Substitutions in a minibinder against the ribosomal silencing factor RsfS

The target was ribosomal silencing factor RsfS from Gammaproteobacteria.

Target sequence: MNIEKSIDTILKVLEDNKALDVIVFEVSKLTSISDYMIIASGRSSRQVNSISEKVTEAAKENGLVLLGTEGKKEGDWVLVDLGDIIVHIMHPDTREYYQLEKLWSSVTIEAEQAEKAEQGQ

Starting minibinder: MSEEAERLLHLAIILIEMYGKKLKRLLESGEFSPEDVKRDIAKIIALIAKAAEEELDEEEAKEVIKELKKIGKEAVKEVLS

This is the structural model for those sequences.
Amino acid sequence: MNIEKSIDTILKVLEDNKALDVIVFEVSKLTSISDYMIIASGRSSRQVNSISEKVTEAAKENGLVLLGTEGKKEGDWVLVDLGDIIVHIMHPDTREYYQLEKLWSSVTIEAEQAEKAEQGQ
Amino acid sequence: MSEEAERLLHLAIILIEMYGKKLKRLLESGEFSPEDVKRDIAKIIALIAKAAEEELDEEEAKEVIKELKKIGKEAVKEVLS
């Protein structure tokens, strides 16, 4: 399965399970650990855990790589490792505190804007 | 330390813990060399250090960067152990 189809599969799972504030970052220029990071929120710790379970189920059903999950104890920040894609599912309070997407967004926005400029030329 | 400095250090600890587990798996599978582990940890630390320089005053940024370097060195040691 190509990466775009894999991302679309995960995004649909997140949408179907009412995940909030879903953002996709392309991070291959920043790290070798993955090519994409998806950040989403659940409204409660229970929903964070439920969404993470749905993501792992969808990965298995669609033949995506599933390498592991981390951070399930309190349900405030769960990482699902899909190999080339890492999915972060966070409680909104935890997401606001750590500002994980701020770390990635300035570089991703710059790369995306440069690509759009080339396309429009 | 300010709240922003504490946030950046907490972020480094959590990201390194989570990504360190993946890096260890990549090292054990042979997909990554020890040099790849060192490089990726350094890249994560550098991103957070850049945020510290942008968000904190010069004196506090230097303190945070010093702590970030310690976190990175310990993480490399942990993953490669």

Nothing was measured experimentally; all structures and binding effects are computational predictions.

The starting design served as the first template and received E6I+R7F in helix 1. Glu6 only grazed the target's Tyr97, whereas Arg7 lay against target Tyr97, Tyr98 and Gln99 and hydrogen-bonded to the Tyr98 backbone. With this pair applied, predicted binding fell sharply. Ile6 made no lasting contact, and Phe7 kept both tyrosines but lost Gln99 and the hydrogen bond. A phenyl ring has no donor for the backbone, which may explain part of the loss.

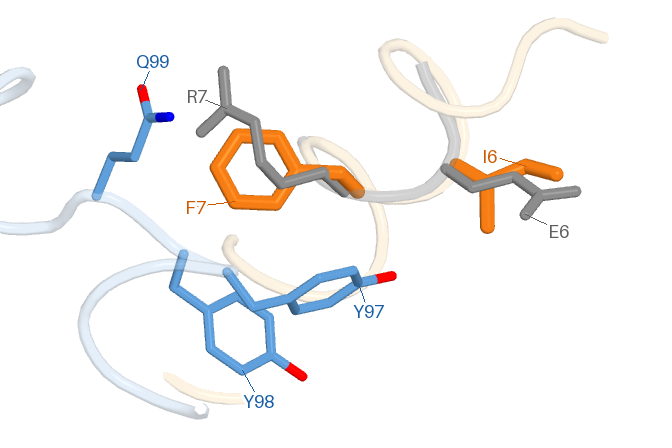
R7F and E6I near target Tyr97, Tyr98 and Gln99, with old side chains gray, new ones orange and target residues blue. Dashes in these pictures mark polar contacts in a single prediction; the discussion ignores those that don't recur across predictions.

R7Q+M18L+L47V changed Arg7 along with Met18, which rested on the target's strand residues Trp77 and Leu79, and Leu47 of helix 2, which met target Leu30 and Trp104. When these were introduced, the modelled complex was much weaker. Leu18 added target Glu70, but Gln7 retained only Tyr97, and Val47 traded its partners for Leu103. The shorter side chains at 7 and 47 probably lacked the reach.

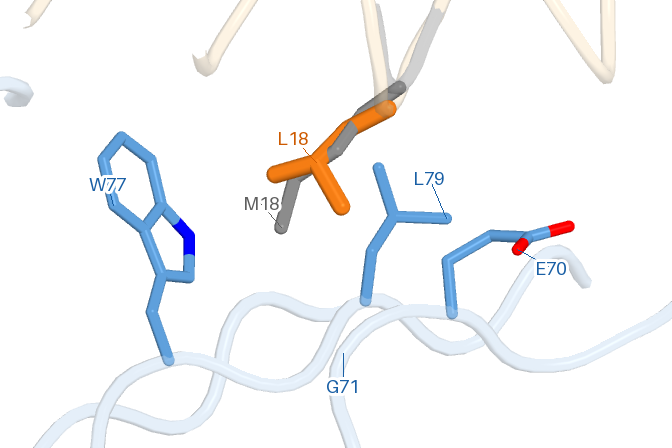
M18L beside target Glu70, Gly71, Trp77 and Leu79.

In H10F+M18I+D40S, Met18 was replaced together with His10, which hydrogen-bonded to target Tyr97 and touched Tyr98, and Asp40 of helix 2, which bonded to the backbone of target Ser32. Carrying these, the binder formed a predicted interaction far weaker than the template's. Phe10 and Ser40 merely brushed the target, and Ile18 held Leu79 without Trp77. Lost polar anchors and poorer packing could both have contributed.

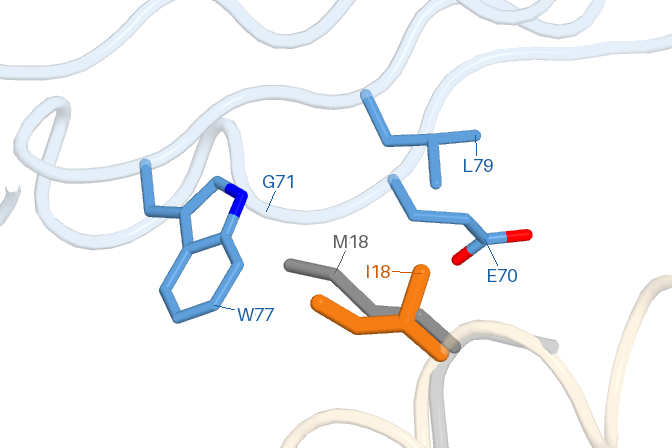
M18I with target Glu70, Gly71, Trp77 and Leu79.

R7K+L11T+L15F altered Arg7 and two helix 1 leucines, Leu11 against target Tyr98 and Leu103, and Leu15 against target Trp77 and Leu100. Computed binding dropped steeply. Phe15 reached further, adding Leu103 and Trp104, but Thr11 hardly made contact and Lys7 touched only Tyr97. Positive charge alone evidently did not reproduce the contacts of arginine's longer, hydrogen-bonding side chain.

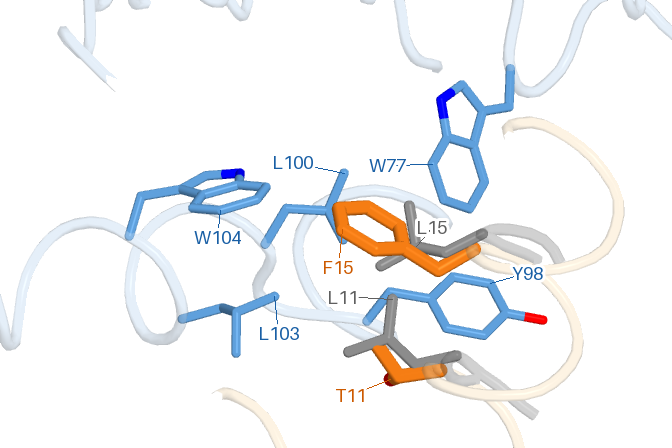
L15F and L11T among target Trp77, Tyr98, Leu100, Leu103 and Trp104.

Y19N+E55D came next. Tyr19, on helix 1, nestled among target Ile33, Met37, Leu79, Ile86, His88 and Trp104 and hydrogen-bonded to His88, while Glu55, on helix 2, formed a salt bridge with target Lys102. The complex was predicted to be far weaker. Asn19 kept only Ile33, and Asp55 lost the bridge. Leaving a largely hydrophobic pocket unfilled was the likelier cost.

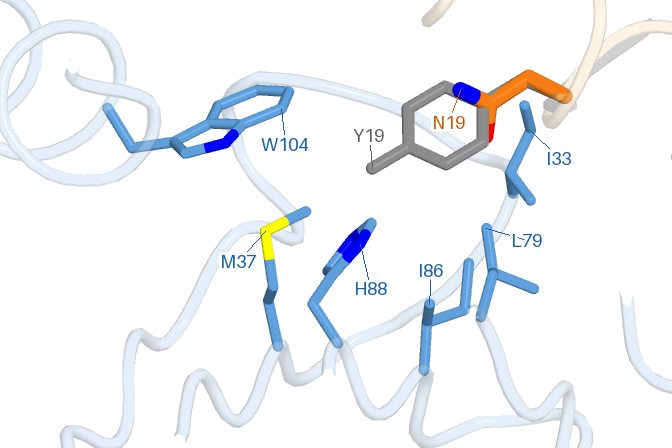
Y19N amid target Ile33, Met37, Leu79, Ile86, His88 and Trp104.

R7S+K22Y paired another Arg7 substitution with one at Lys22, a helix 1 residue that bonded to the backbones of target Ile33 and Gly83 and formed a salt bridge with Asp81. The binder's expected interaction was much weaker than the template's. It could not be placed reliably on the target, so no new contacts could be read. Removing polar anchors at both ends of the helix's contact face was a plausible cause.

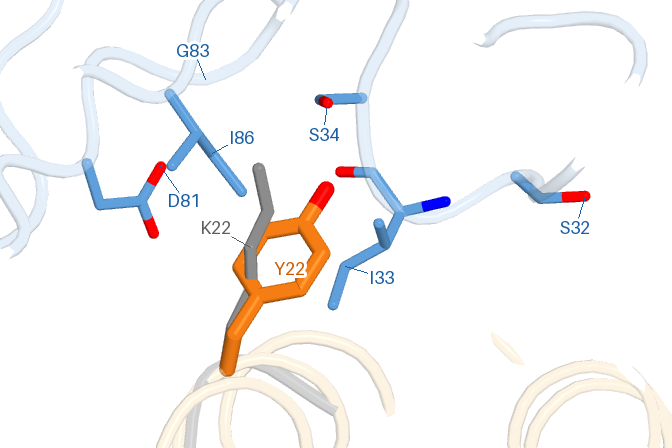
K22Y, with the variant laid onto the earlier design's pose, near target Ile33, Asp81, Gly83 and Ile86.

M18V+A51I took Met18 from its place on target Trp77 and Leu79 and enlarged Ala51, a helix 2 residue with no persistent contact. Predicted binding went down heavily. Ile51 reached target Lys102 and Leu103, although the binder's Ile48 lost Leu103. Val18 touched Glu70 and Leu79 but, like isoleucine, missed Trp77, suggesting that β-branched side chains fit poorly here.

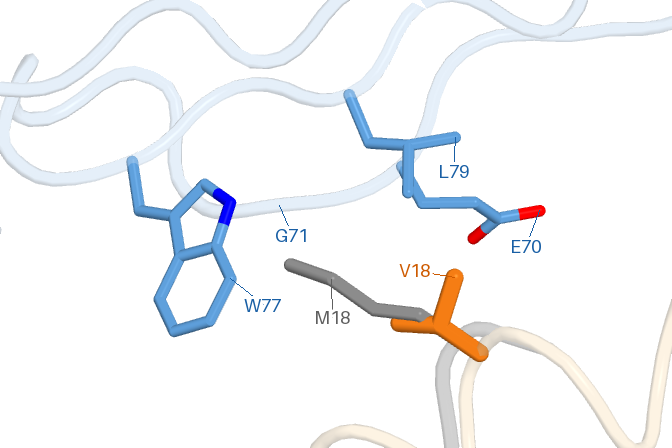
M18V next to target Glu70, Gly71, Trp77 and Leu79.

L11N+L23M replaced Leu11, the partner of target Tyr98 and Leu103, and Leu23, which lay at the fringe of target Ile33. Once both were in place, the computed complex was far weaker. Met23 settled against Ile33, and Asn11 bonded to the Tyr98 backbone but lost Leu103; the binder's Leu15 also left Trp77. A new hydrogen bond apparently could not replace hydrophobic packing.

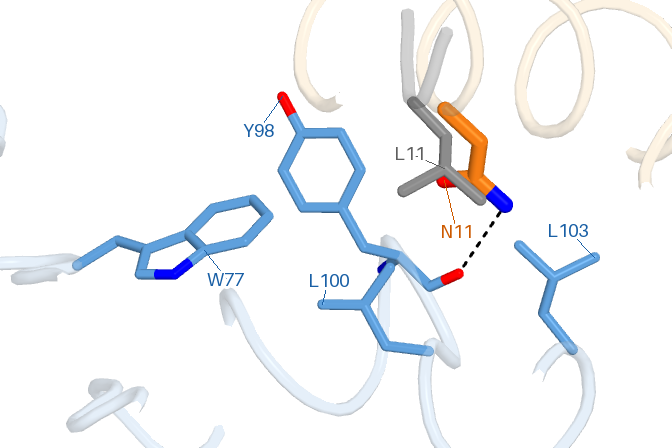
L11N facing target Trp77, Tyr98, Leu100 and Leu103.

I14A+K21V shortened two helix 1 residues: Ile14, which contacted target Trp77 and Tyr98, and Lys21, which formed a salt bridge with target Glu70. This binder's predicted interaction was stronger than the template's, and it became the new template. Ala14 still touched both aromatics, Val21 lay against Glu70, and the binder's Arg25 gained target Leu67. Smaller side chains may have let the helix seat better, though neither substitution was tested alone.

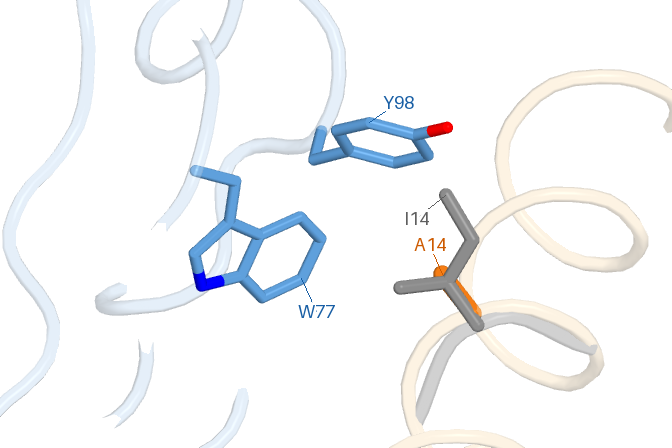
I14A against target Trp77 and Tyr98.

E6R+Y19K put positive charges in place of the peripheral Glu6 and of Tyr19, the occupant of the pocket at target His88. Modelled binding fell a long way. The pose shifted, with Lys19 lying by target Glu70 and bridging to Asp81, while Arg6 found no stable partner. The lysine seemed to favor nearby acids over burial, and the binder's Arg7, Leu15 and Lys22 all lost contacts.

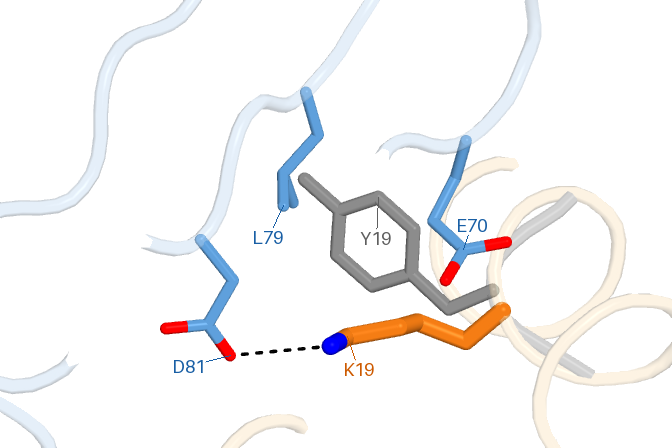
Y19K near target Glu70, Leu79 and Asp81, with the old binder laid onto the new pose.

H10D+A51L changed His10, hydrogen-bonded to target Tyr97, and the non-contacting Ala51. With these introduced, the predicted complex was tighter, and both were carried forward. Asp10 kept the hydrogen bond and also pressed against Tyr97, and Leu51 reached target Lys102 and Leu103. A carboxylate is a good acceptor for a tyrosine hydroxyl. Isoleucine at 51 had made the same contacts in a much weaker variant, so those contacts alone did not guarantee a gain.

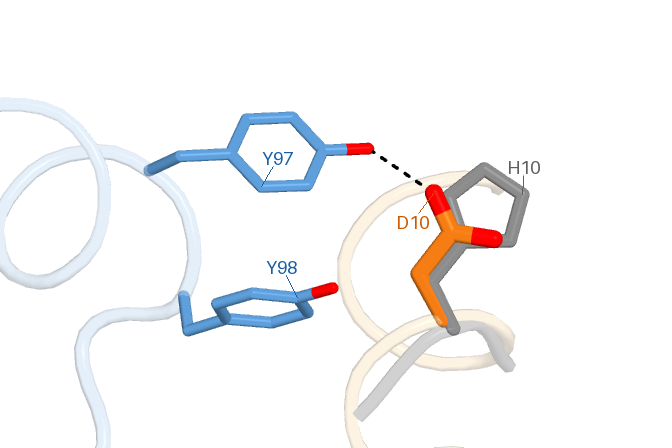
H10D beside target Tyr97 and Tyr98.

M18L+L47I+E55D involved Met18 on target Trp77 and Leu79, Leu47, now against target Leu30 and Leu103, and Glu55, paired with target Lys102. The binder's computed interaction was weaker than the template's. Leu18 extended its contacts to Glu70, Gly71 and Lys72, and Asp55 kept the salt bridge this time. Ile47 exchanged Leu30 for Val107, a possible but unproven source of the decline.

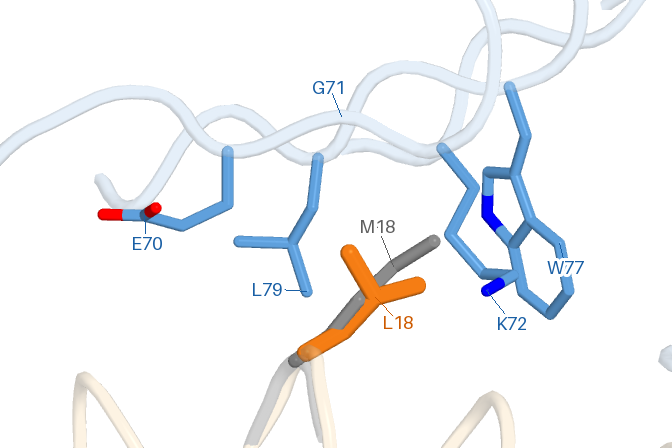
M18L across target Glu70, Gly71, Lys72, Trp77 and Leu79.

R7I+R25L exchanged two helix 1 arginines for aliphatic residues. Arg7 still held the target's Tyr98 backbone, and Arg25 bonded to the backbone of target Leu67 and formed a salt bridge with Asp81. Predicted binding went down. Ile7 touched only Tyr97, and Leu25 scarcely reached Leu67. Neither side chain could hydrogen-bond, which probably accounted for the loss.

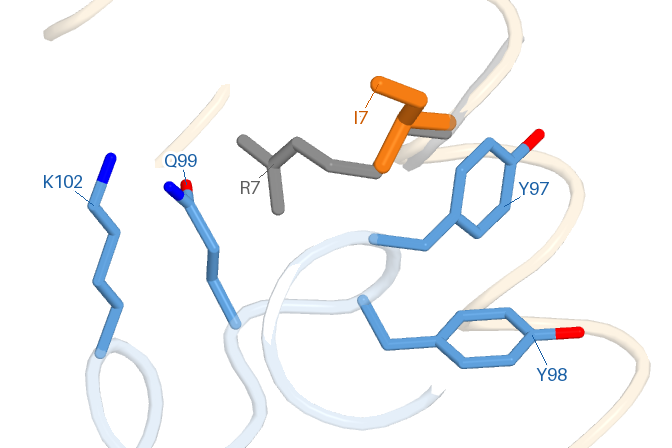
R7I near target Tyr97, Tyr98, Gln99 and Lys102.

Y19R+V21I+L23I altered the pocket residue Tyr19, along with Val21 on target Glu70 and Leu23 on target Ile33. The modelled complex was much weaker. Both isoleucines kept those partners, whereas Arg19 retained only Ile33. As with asparagine and lysine, the likely problem was a polar side chain failing to fill the aromatic ring's place.

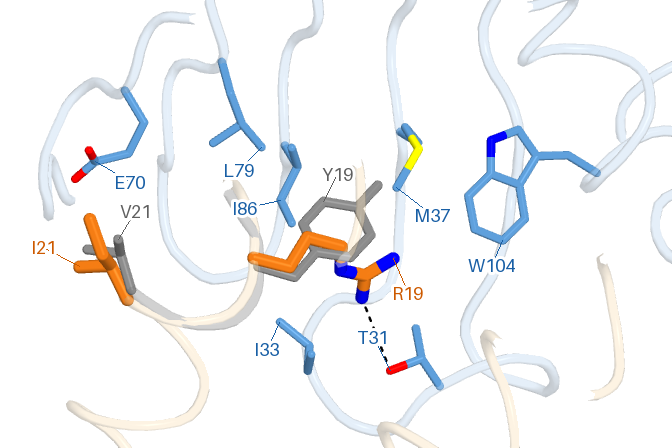
Y19R and V21I with target Ile33, Met37, Glu70, Leu79, Ile86 and Trp104.

K22R+L47F enlarged Lys22, anchored to target Ile33, Gly83 and Asp81, and Leu47, against target Leu30 and Leu103. The resulting interaction was predicted to be far weaker than the template's. Arg22 preserved the lysine's bonds and added Ile86, while Phe47 swapped Leu103 for Trp104. The binder's Tyr19 lost Trp104, and Arg25 lost its backbone bond. Crowding was possible, but the contacts did not readily explain so large a drop.

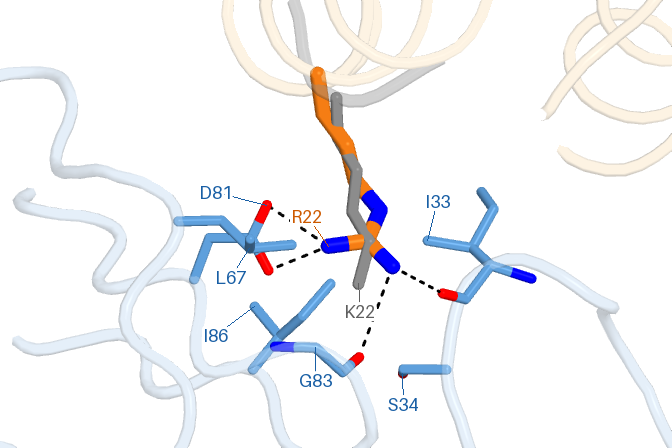
K22R among target Ile33, Ser34, Leu67, Asp81, Gly83 and Ile86.

L15V+M18L+I48L changed Leu15 on target Trp77 and Leu100, Met18 on Trp77 and Leu79, and Ile48 of helix 2 on Leu103. Predicted binding went up, and this variant became the template. Val15 and Leu48 both met Leu103, though the binder's Leu51 lost it, and Leu18 spanned Glu70, Gly71, Lys72, Trp77 and Leu79. The binder's Leu11 gained Leu100, Ala14 reached Lys72, and Glu17 formed a salt bridge with Lys72. Since M18L had also appeared in weaker variants, the benefit probably depended on the combination, with the smaller Val15 perhaps making room.

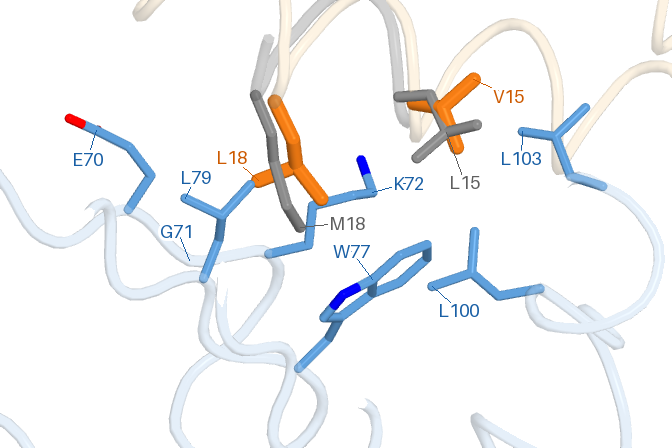
M18L and L15V with target Glu70, Lys72, Trp77, Leu79, Leu100 and Leu103.

A14I+V15I enlarged Ala14, which touched target Lys72, Trp77 and Tyr98, and Val15, which touched target Leu103. The computed complex was weaker. Ile14 lost Lys72, and Ile15 moved to Trp77 and Leu100. The binder's Glu17 lost its salt bridge, Leu11 lost Leu100 and Leu18 lost Gly71, as if the extra bulk held helix 1 away from the target.

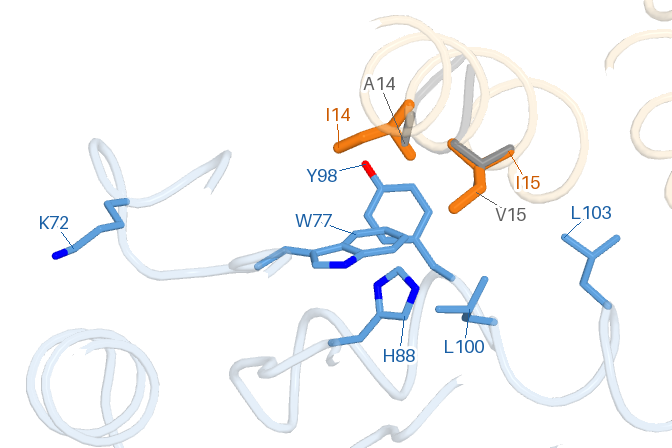
A14I and V15I near target Lys72, Trp77, Tyr98, Leu100 and Leu103.

L11S+L48T placed small hydroxyl-bearing residues where Leu11 met target Tyr98 and Leu100 and Leu48 met target Leu103. Carrying them, the binder had a far weaker predicted interaction than the template. Ser11 offered only a bond to the Tyr98 backbone, and Thr48 hardly reached Leu103. This fitted the other polar replacements at 11, suggesting that this helical surface of the target needed hydrophobic cover.

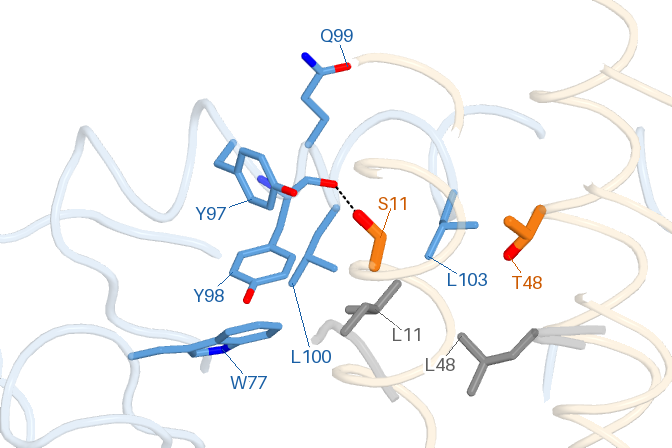
L11S and L48T with target Trp77, Tyr98, Leu100 and Leu103.

The best design overall carried H10D+I14A+L15V+M18L+K21V+I48L+A51L. It was predicted to bind far better than the starting design, with a confidently modelled interface.

Final sequence: MSEEAERLLDLAIAVIELYGVKLKRLLESGEFSPEDVKRDIAKIIALLAKLAEEELDEEEAKEVIKELKKIGKEAVKEVLS

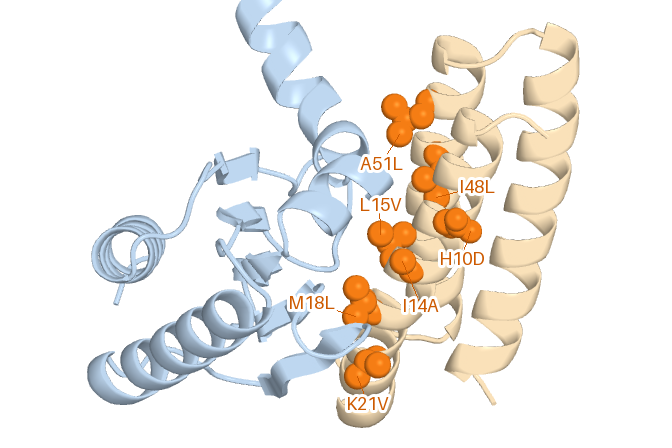
The whole final complex, with the target pale blue, the binder pale orange and side chains that differ from the start as orange spheres.

For this target, the predictions favored a hydrophobic face on binder helix 1, held by polar anchors at each end. At its center were Tyr19, filling the pocket and bonding to target His88 and Trp104, Leu11 against target Tyr98 and Leu100, and Leu18 over the target's strands. Small residues at 14 and 15 and valine at 21 accompanied the gains. The anchors were binder Arg7 and Asp10 at target Tyr98 and Tyr97, and binder Lys22 and Arg25 at target Asp81 and nearby backbone, with Glu17 reaching target Lys72. On helix 2, leucines at 47, 48 and 51 covered target Leu30 and Lys102 through Trp104, while Asp40 bonded to target Ser32 and Glu55 to Lys102.

The predictions disfavored polar residues at 11, nonaromatic polar residues at 19, β-branching at 18, added bulk at 14 and 15, and every replacement tried for Arg7, Lys22 or Leu47. Because substitutions always came in groups, these preferences remain inferences from combinations.